The target was AbgR, an HTH-type transcriptional regulator from Gammaproteobacteria.

Target sequence: MREINLDQLRTLITIADTGSFNEAARQLHLAPPTVSLHISELEGRVGAKLLSRTRGKVRPTAIGENMVAHARRLLADVAFALDDISRQAQGLTGQVRLGASTGAIAYLLPRALEKLAQSHPHIDVHITILTSQQTP

Starting binder sequence: SPPVLYAIILKKDLERLRRPLRRTARRAGPNLSDDDVEEVVDIILEFIAENAPEDEPFTVVVEINVDDNQ

This is the structural model for those sequences.
């Protein structure tokens, strides 16, 4: 199977953020060989190295930086879709928004988000937090 | 599409998001001052800290849009 899958993209992002295959494995609850396999499969599919090692740290290559940016957008859209469907299934609608354009629902708007709306009304921030139960 | 940060992280490691969040904010608003960027990032991190689970990894997605019609 040669299709890219979301687990490979999550692994790539987590390695980029931690600088370590072992740390990414721990955070994702995966065996280290699985993490390595995700990267080798992803690199094989795209035809390029996405990560390199320098002084014991793992970091994206130039192509890898671009791939990480794309992966973040793709995974964000999946997370937004899952959050939207989950709220519909529970009978909830709307979203939490910051800035002058207040969202339809702000059930428990923390004080920090109110500060943003007052000090920077031209900035909209959309934050979604998902636990492992809400993420496949 | 507005710039986005997607990360899987533990609450104890939230400060590691500061640099990626700065980048996200600067991409969303290239004309934001350094002080404005830091304030926005502080507010985002405070919100995440208030809402994140204590002892398990979680996914956080932050999308920032700046109405920069000037």
């Amino acid at each position: 199977m040669r299709e890219i899958n979301l687990d490979q993209l999550r692994t790539l992002i987590t390695i980029a953020d931690t600088g370590s295959f072992n740390e990414a494995a721990r955070q994702l609850h995966l065996a280290p060989p699985t993490v390595s396999l995700h990267i080798s499969e992803l690199e094989g599919r795209v035809g390029a190295k996405l990560l390199s090692r320098t002084r014991g740290k793992v970091r994206p290559t130039a192509i890898g930086e671009n791939m990480v940016a794309h992966a973040r957008r793709l995974l964000a859209d999946v997370a937004f879709a899952l959050d939207d469907i989950s709220r519909q299934a529970q009978g909830l609608t709307g979203q939490v928004r910051l800035g002058a354009s207040t969202g339809a629902i702000a059930y428990l708007l923390p004080r920090a988000l109110e500060k943003l709306a007052q000090s920077h009304p031209h900035i909209d921030v959309h934050i979604t937090i998902l636990t492992s139960q809400q993420t496949p | 599409s507005p710039p986005v940060l997607y990360a899987i992280i533990l609450k104890k490691d939230l400060e590691r998001l500061r640099r990626p969040l700065r980048r996200t904010a600067r991409r969303a608003g290239p004309n934001l001052s350094d002080d404005d960027v830091e304030e926005v990032v502080d507010i985002i991190l405070e919100f995440i800290a208030e809402n994140a689970p204590e002892d398990e990894p979680f996914t956080v997605v932050v999308e920032i849009n700046v109405d920069d019609n000037q």

All structures and binding effects described here were computed, and none was measured.

The first step made Y6H + I8L + I64P in the binder. In its first strand, Y6 lay against target R10, I13, R72 and L75, and I8 against target R10 and L28; I64, in the second strand, grazed target residues 123–125. Judged against the starting design, the changes conferred greatly diminished predicted binding, and no reliable pose emerged. Proline may have disrupted a strand that paired with the target, though the other changes could also have contributed. The starting design remained the template, the best so far and the base for further changes.

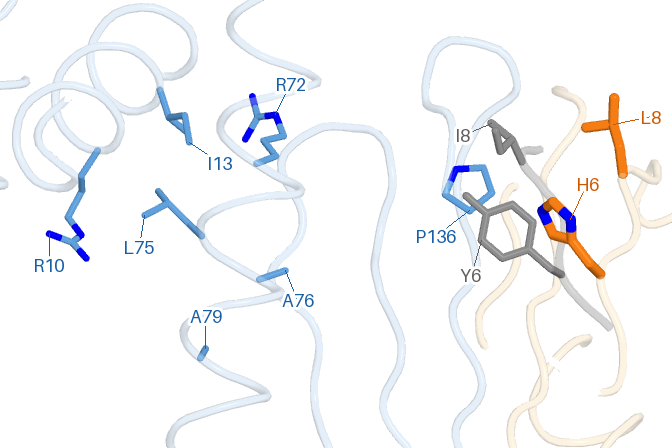
Y6H and I8L near target R10, I13, R72 and L75, with old side chains gray, new ones orange and target residues blue. Throughout, dashed lines are the polar contacts of just the one model drawn; the discussion ignores those that don't recur across predictions.

Step 2 made L5F + L10E + D13H + I48V. Binder L5 rested on target R72, loop residues L10 and D13 sat near target R26 and E23 respectively, and helical I48 grazed target I127 and I129. With these introduced, predicted binding improved, and the variant became the template. E10 formed a salt bridge with target R26, although it also neighbored target E23, to which H13 now hydrogen-bonded. F5 kept the old contact and V48 settled against target I129. Better charge matching in the loop was a plausible contributor.

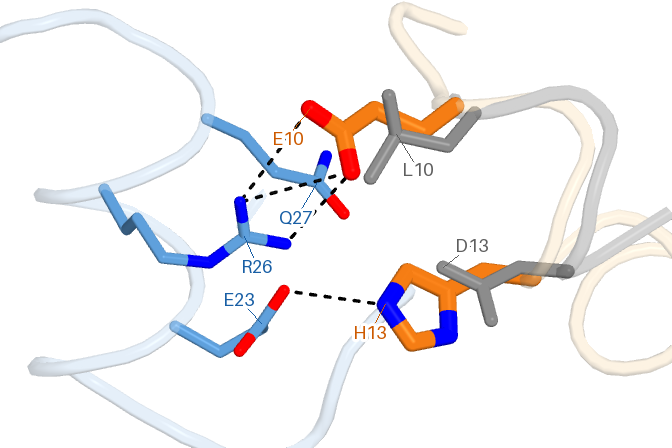
D13H and L10E beside target E23, R26 and Q27.

Step 3 made Y6F + I9P + E54D + D55G. Binder Y6 contacted target I13, R72, L75 and A76, I9 brushed target Q27, and the two loop acids had no lasting contact. Swapping these in left a far weaker predicted binder. F6 held no stable contact, and binder P2, V4 and I8 lost interactions too. Proline, lacking a backbone NH, may have distorted the first strand.

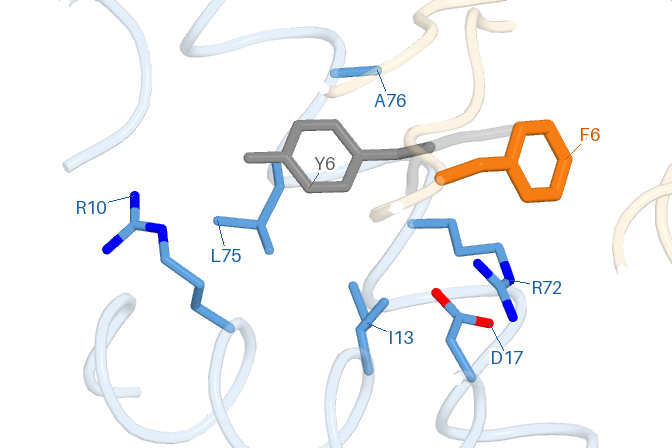
Y6F among target R10, I13, R72, L75 and A76.

Step 4 made H13L + N51W. Binder H13 hydrogen-bonded to target E23, while N51, in the second helix, just reached target I129. Against the template, the pair conferred essentially no change in predicted binding and was not kept. L13 leaned on target E23, and W51 gained no real packing. The histidine's hydrogen bond therefore looked dispensable; shedding the original negative charge may have mattered more.

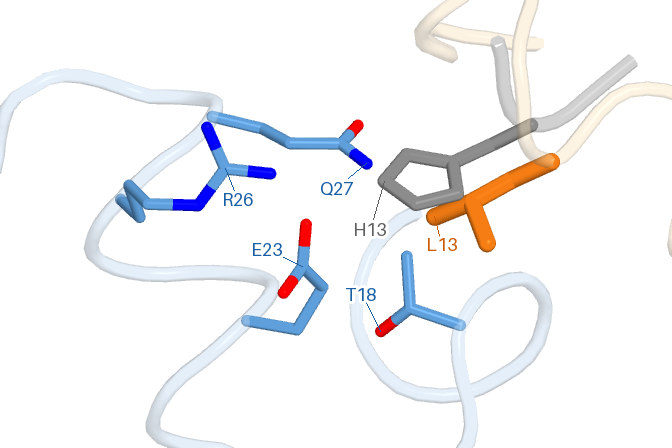
H13L near target T18, E23, R26 and Q27.

Step 5 made Y6F + L32W. Binder Y6 still occupied the patch around target I13 and L75, and loop residue L32 touched target I123. When the pair was introduced, modelled binding improved, giving a new template. F6 preserved the tyrosine's contacts, including the backbone hydrogen bond to target R72, and W32 spanned target H120 and I123. The larger ring probably covered more surface. This result also suggested that Y6F had not by itself caused the loss in step 3.

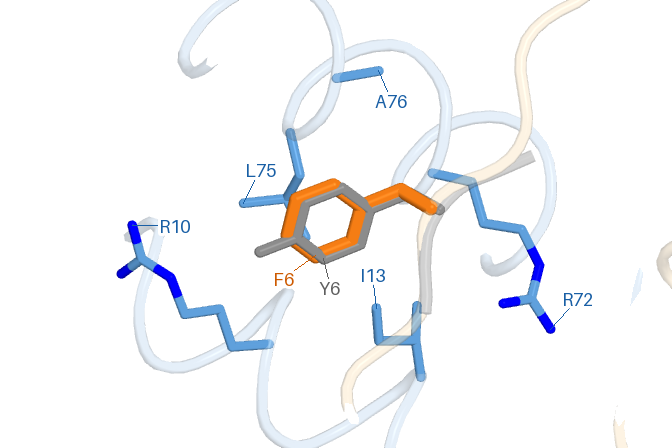
Y6F with target R10, I13, R72, L75 and A76.

Step 6 made I9Y + E10Y + I64L + V66L. Binder I9 skimmed target D17, T18 and Q27, and E10 paired with target R26; I64 lay on target I123, and V66 grazed target H122. The swaps left a much weaker predicted binder with no dependable pose. They removed a salt bridge and three β-branched residues, which suit strands, so several causes were possible.

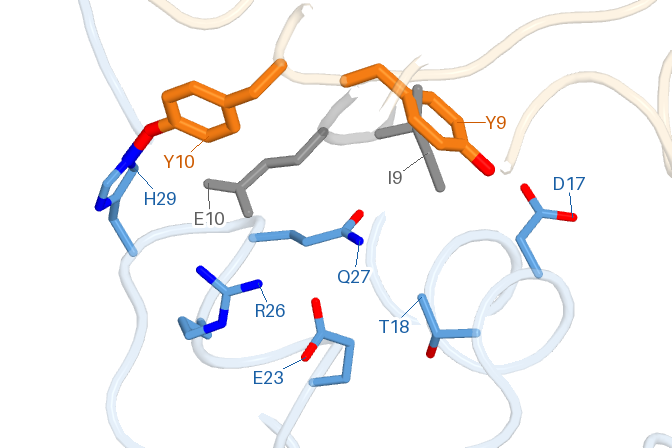
E10Y and I9Y near target D17, T18, E23, R26 and Q27.

Step 7 made I9T + A52G + D68E. All three binder residues were marginal contacts: I9 with target D17, T18 and Q27, A52 with target I129, and D68 with target H122. Relative to the template, the set conferred diminished predicted binding. T9 only brushed target Q27, while binder H13 and R16 lost hydrogen bonds to target E23 and T18. The smaller, polar threonine may have supported this region less well.

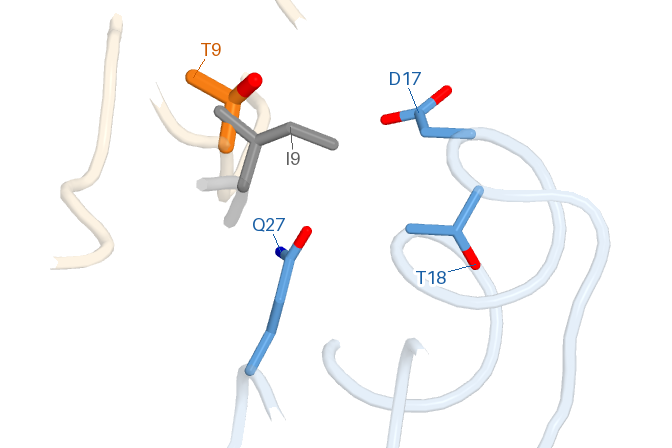
I9T beside target D17, T18 and Q27.

Step 8 made I43M + F58K + E63N. Helical binder I43 contacted target L108 and L116; in the second strand, F58 covered target I129 and E63 paired through its backbone with target H126. With these introduced, predicted binding fell sharply. M43 reached target A112, L116 and V125, and the other two retained their contacts, but binder V48 left target I129. Lysine was perhaps a poor substitute for a ring on this nonpolar surface, though the contacts hardly explained so large a drop.

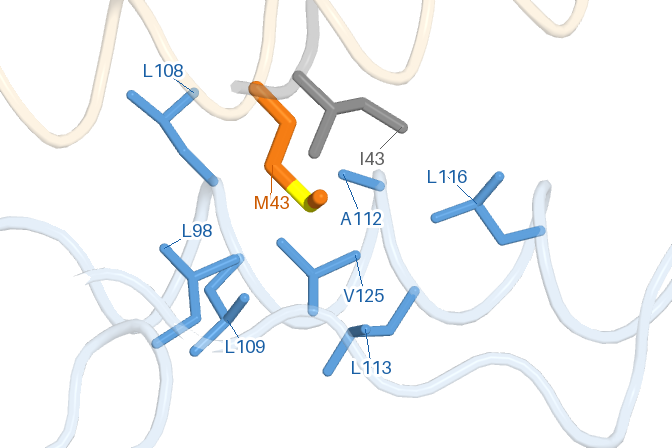
I43M among target L108, A112, L116 and V125.

Step 9 made E10D + F47D + N51M + V62I. Binder E10 engaged target R26 and Q27, F47 lay on a patch including target I127 and I129, N51 grazed target I129, and V62 touched target I127. The swaps left an about equally good predicted binder, and the template stood. D10 lost the salt bridge but hydrogen-bonded to target Q27, and I62 kept its contact. D47 made little contact, whereas M51 spread over target L108, I127 and I129, possibly making up for the missing ring.

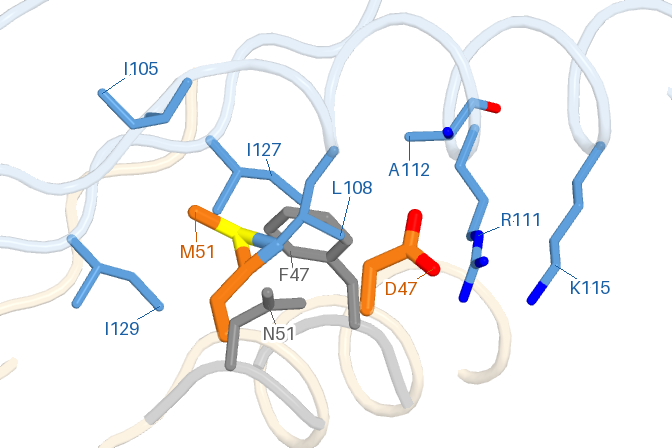
F47D and N51M near target L108, A112, I127 and I129.

Step 10 made I9P + N31R. Binder I9 lightly touched target D17, T18 and Q27, and loop residue N31 had no persistent partner. Judged against the template, the pair conferred far poorer predicted binding, with no trustworthy pose. As in step 3, proline in the first strand was the likelier cause, although it was never tested alone.

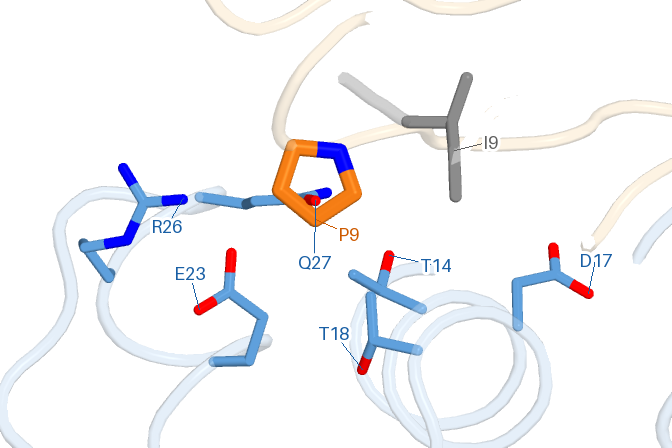
I9P, laid onto the template's pose, near target D17, T18 and Q27.

Step 11 made K12R + V40W. Binder K12 sat near the like-charged target R26, and helical V40 skimmed target L116, H120 and I123. When both were introduced, predicted binding weakened. R12 gained a salt bridge with target E23 but remained near target R26. W40 contacted target L113, L116, I123 and V125, and binder I64 shifted from target I123 to V125. The added contacts did not pay off, perhaps because tryptophan crowded the interface.

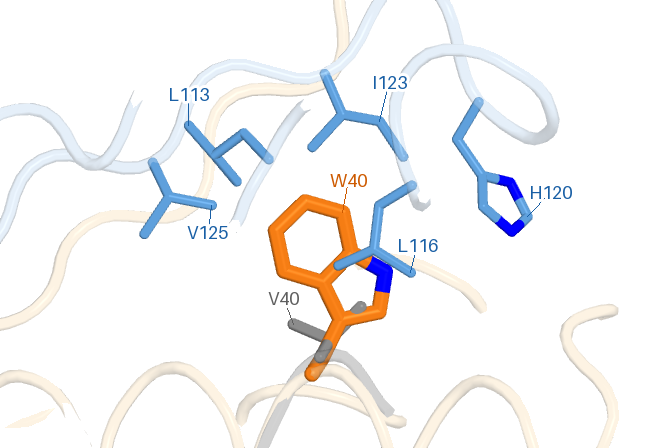
V40W among target L113, L116, H120, I123 and V125.

Step 12 made I9R + R16E + A52T. Binder I9 bordered target D17, T18 and Q27, R16 in the first helix hydrogen-bonded to the backbone of target T18, and A52 grazed target I129. Swapping these in left a far weaker predicted binder that found no convincing pose. Glutamate could not donate the arginine's hydrogen bond and would bring negative charge near target D17; losing I9 may have hurt as well.

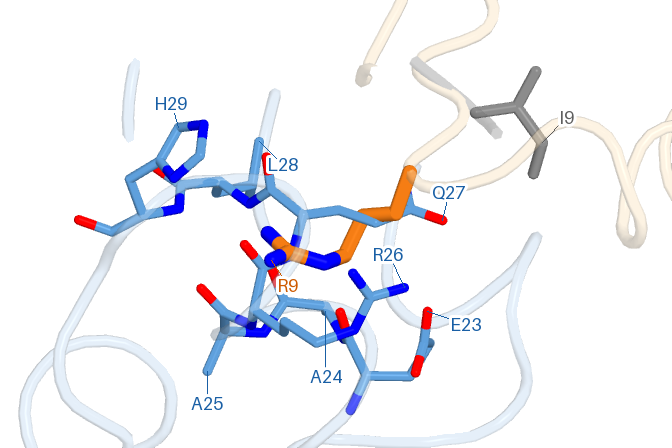
I9R, laid onto the template's pose, near target E23, R26, Q27 and L28.

Step 13 made F6E + I9W + E10R + V61A. Binder F6 occupied the patch at target I13 and L75, I9 grazed target D17, T18 and Q27, E10 paired with target R26, and V61 lay on target A76 and F80. Against the template, the set conferred greatly diminished predicted binding and no credible pose. Stripping two hydrophobic contacts and placing arginine beside target R26 were all plausible causes.

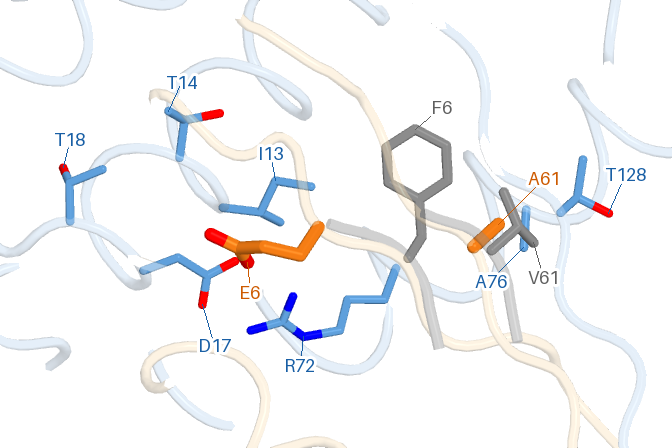
V61A and F6E, laid onto the template's pose, with target I13, R72, A76 and T128.

Step 14 made F6Y + E10S + V48I + E56G. Binder F6 and E10 held those same contacts, V48 rested on target I129, and loop residue E56 brushed target T131 and S132. With these introduced, modelled binding weakened. Y6 added a hydrogen bond to target R10, but S10 lost the salt bridge, I48 made only glancing contact and G56 had no steady partner. Binder I8 also lost its backbone bond to target Q27. One new hydrogen bond apparently could not offset these losses.

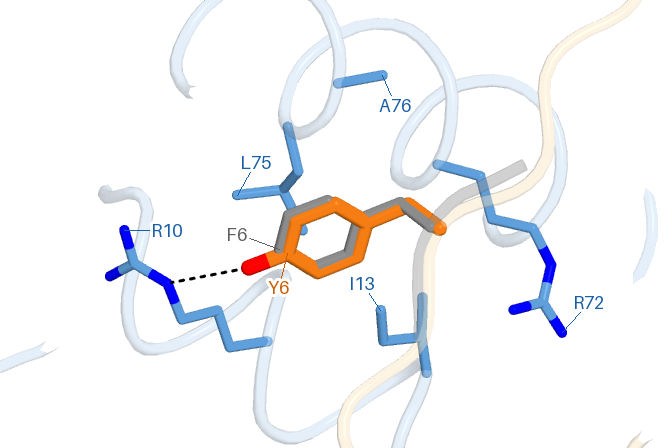
F6Y beside target R10, I13, R72, L75 and A76.

Step 15 made F5H + E56R. Binder F5 lay against target R72, and E56 skimmed target T131 and S132. The swaps left a much weaker predicted binder. H5 still touched target R72 and R56 grazed target T131, but binder I8 and E10 lost contacts with target Q27. A more polar residue at position 5 may have unsettled the first strand, though the contacts gave no clear cause.

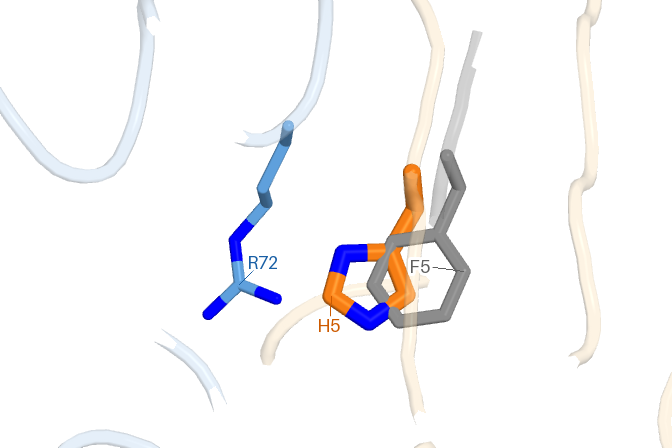
F5H next to target R72.

Step 16 made P3A + I43A + D55G. Binder I43 contacted target L108 and L116, while P3 and D55 had no lasting partners. Judged against the template, the trio conferred improved predicted binding and was carried forward. A43 touched target A112 and L116, binder E39 gained target L116, and binder F47 gained target P110, although R16 and W32 each lost a contact. Alanine favors helices and may have let this one seat better, but the other two changes could have helped the fold.

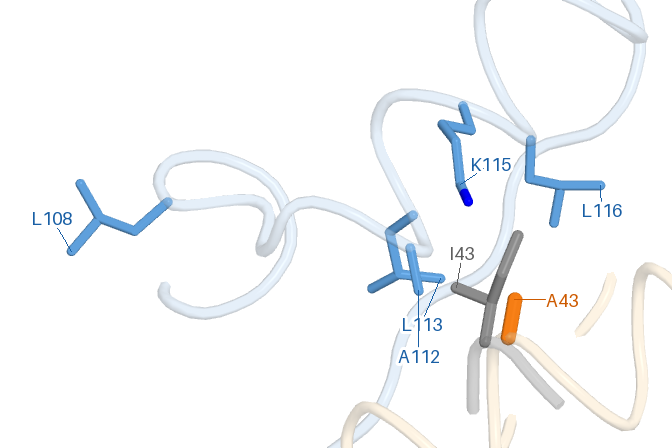
I43A near target L108, A112, L113 and L116.

Step 17 made E39T + V60P. Helical binder E39 touched target L116 and hydrogen-bonded to target H120; V60, in the second strand, grazed target I127 and T128. When the pair was introduced, predicted binding improved, and it entered the template. T39 kept the contact with target L116, P60 barely reached target T128, and binder P2 and R16 formed hydrogen bonds to target R73 and T18. Local contacts did not explain the gain, but proline was evidently tolerated at this strand position.

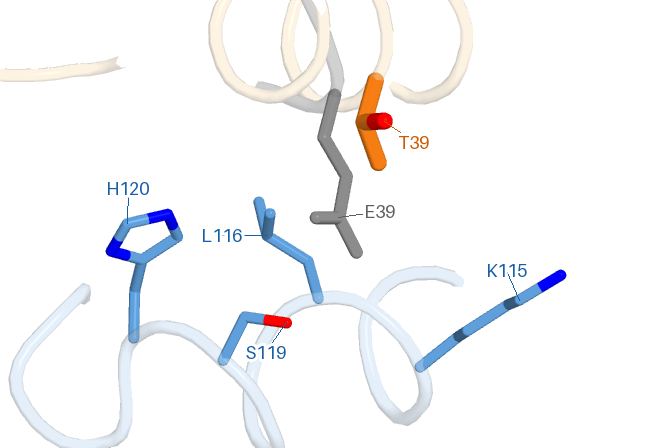
E39T near target K115, L116, S119 and H120.

Step 18 made I9T + T39E + A49R + P60V. Binder I9 now rested on target D17 and T39 on target L116; P60 grazed target T128, and A49 had no steady contact. Swapping these in left a far weaker predicted binder. E39 still touched target L116, R49 found no partner and V60 stayed peripheral. T9 lost target D17, and binder F6, I8 and E10 each lost an interaction, suggesting trouble around position 9 beyond the reversal of step 17.

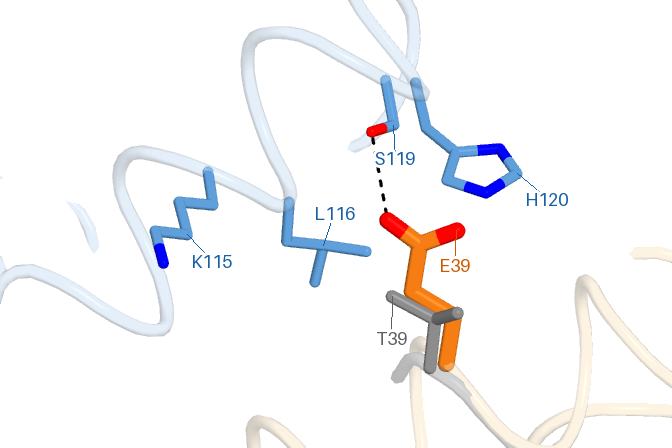
T39E near target K115, L116, S119 and H120.

The best design was the template from step 17, predicted to bind far better than the start, with a confidently modelled interface. It carried P3A + L5F + Y6F + L10E + D13H + L32W + E39T + I43A + I48V + D55G + V60P.

Final binder sequence: SPAVFFAIIEKKHLERLRRPLRRTARRAGPNWSDDDVETVVDAILEFVAENAPEGEPFTPVVEINVDDNQ

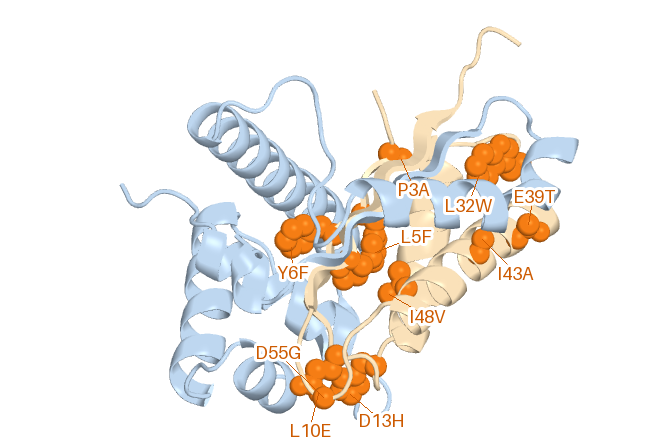
The final complex, with the target pale blue, the binder pale orange and side chains that differ from the start as orange spheres.

Overall, the predictions favored a binder strand pairing with target residues 122–130 through the backbones of binder positions 59, 61, 63, 65 and 67, with nonpolar side chains at 58, 61, 62 and 64 covering target I129, F80, I127 and V125. Alongside it, they favored small residues at binder 40 and 43 against target L116 and L113, hydrophobic cover of target I127 from position 47 or possibly 51, and tryptophan at 32 over target H120 and I123.

On the first strand, they favored phenylalanine at binder 5 and 6 against target R72 and the I13–L75 patch, and isoleucine at 8 and 9. Beyond it, they favored an acid at binder 10 near target R26 and Q27, an uncharged residue at 13 facing target E23, and arginine at 16 by target T18. Every variant replacing binder I9 fared worse despite its modest contacts, making that the clearest change to avoid. Proline at binder 64, tryptophan at 40 and charge at 6 or 58 also appeared only in weaker predicted binders. Because changes always came in groups, each of these preferences remained an inference.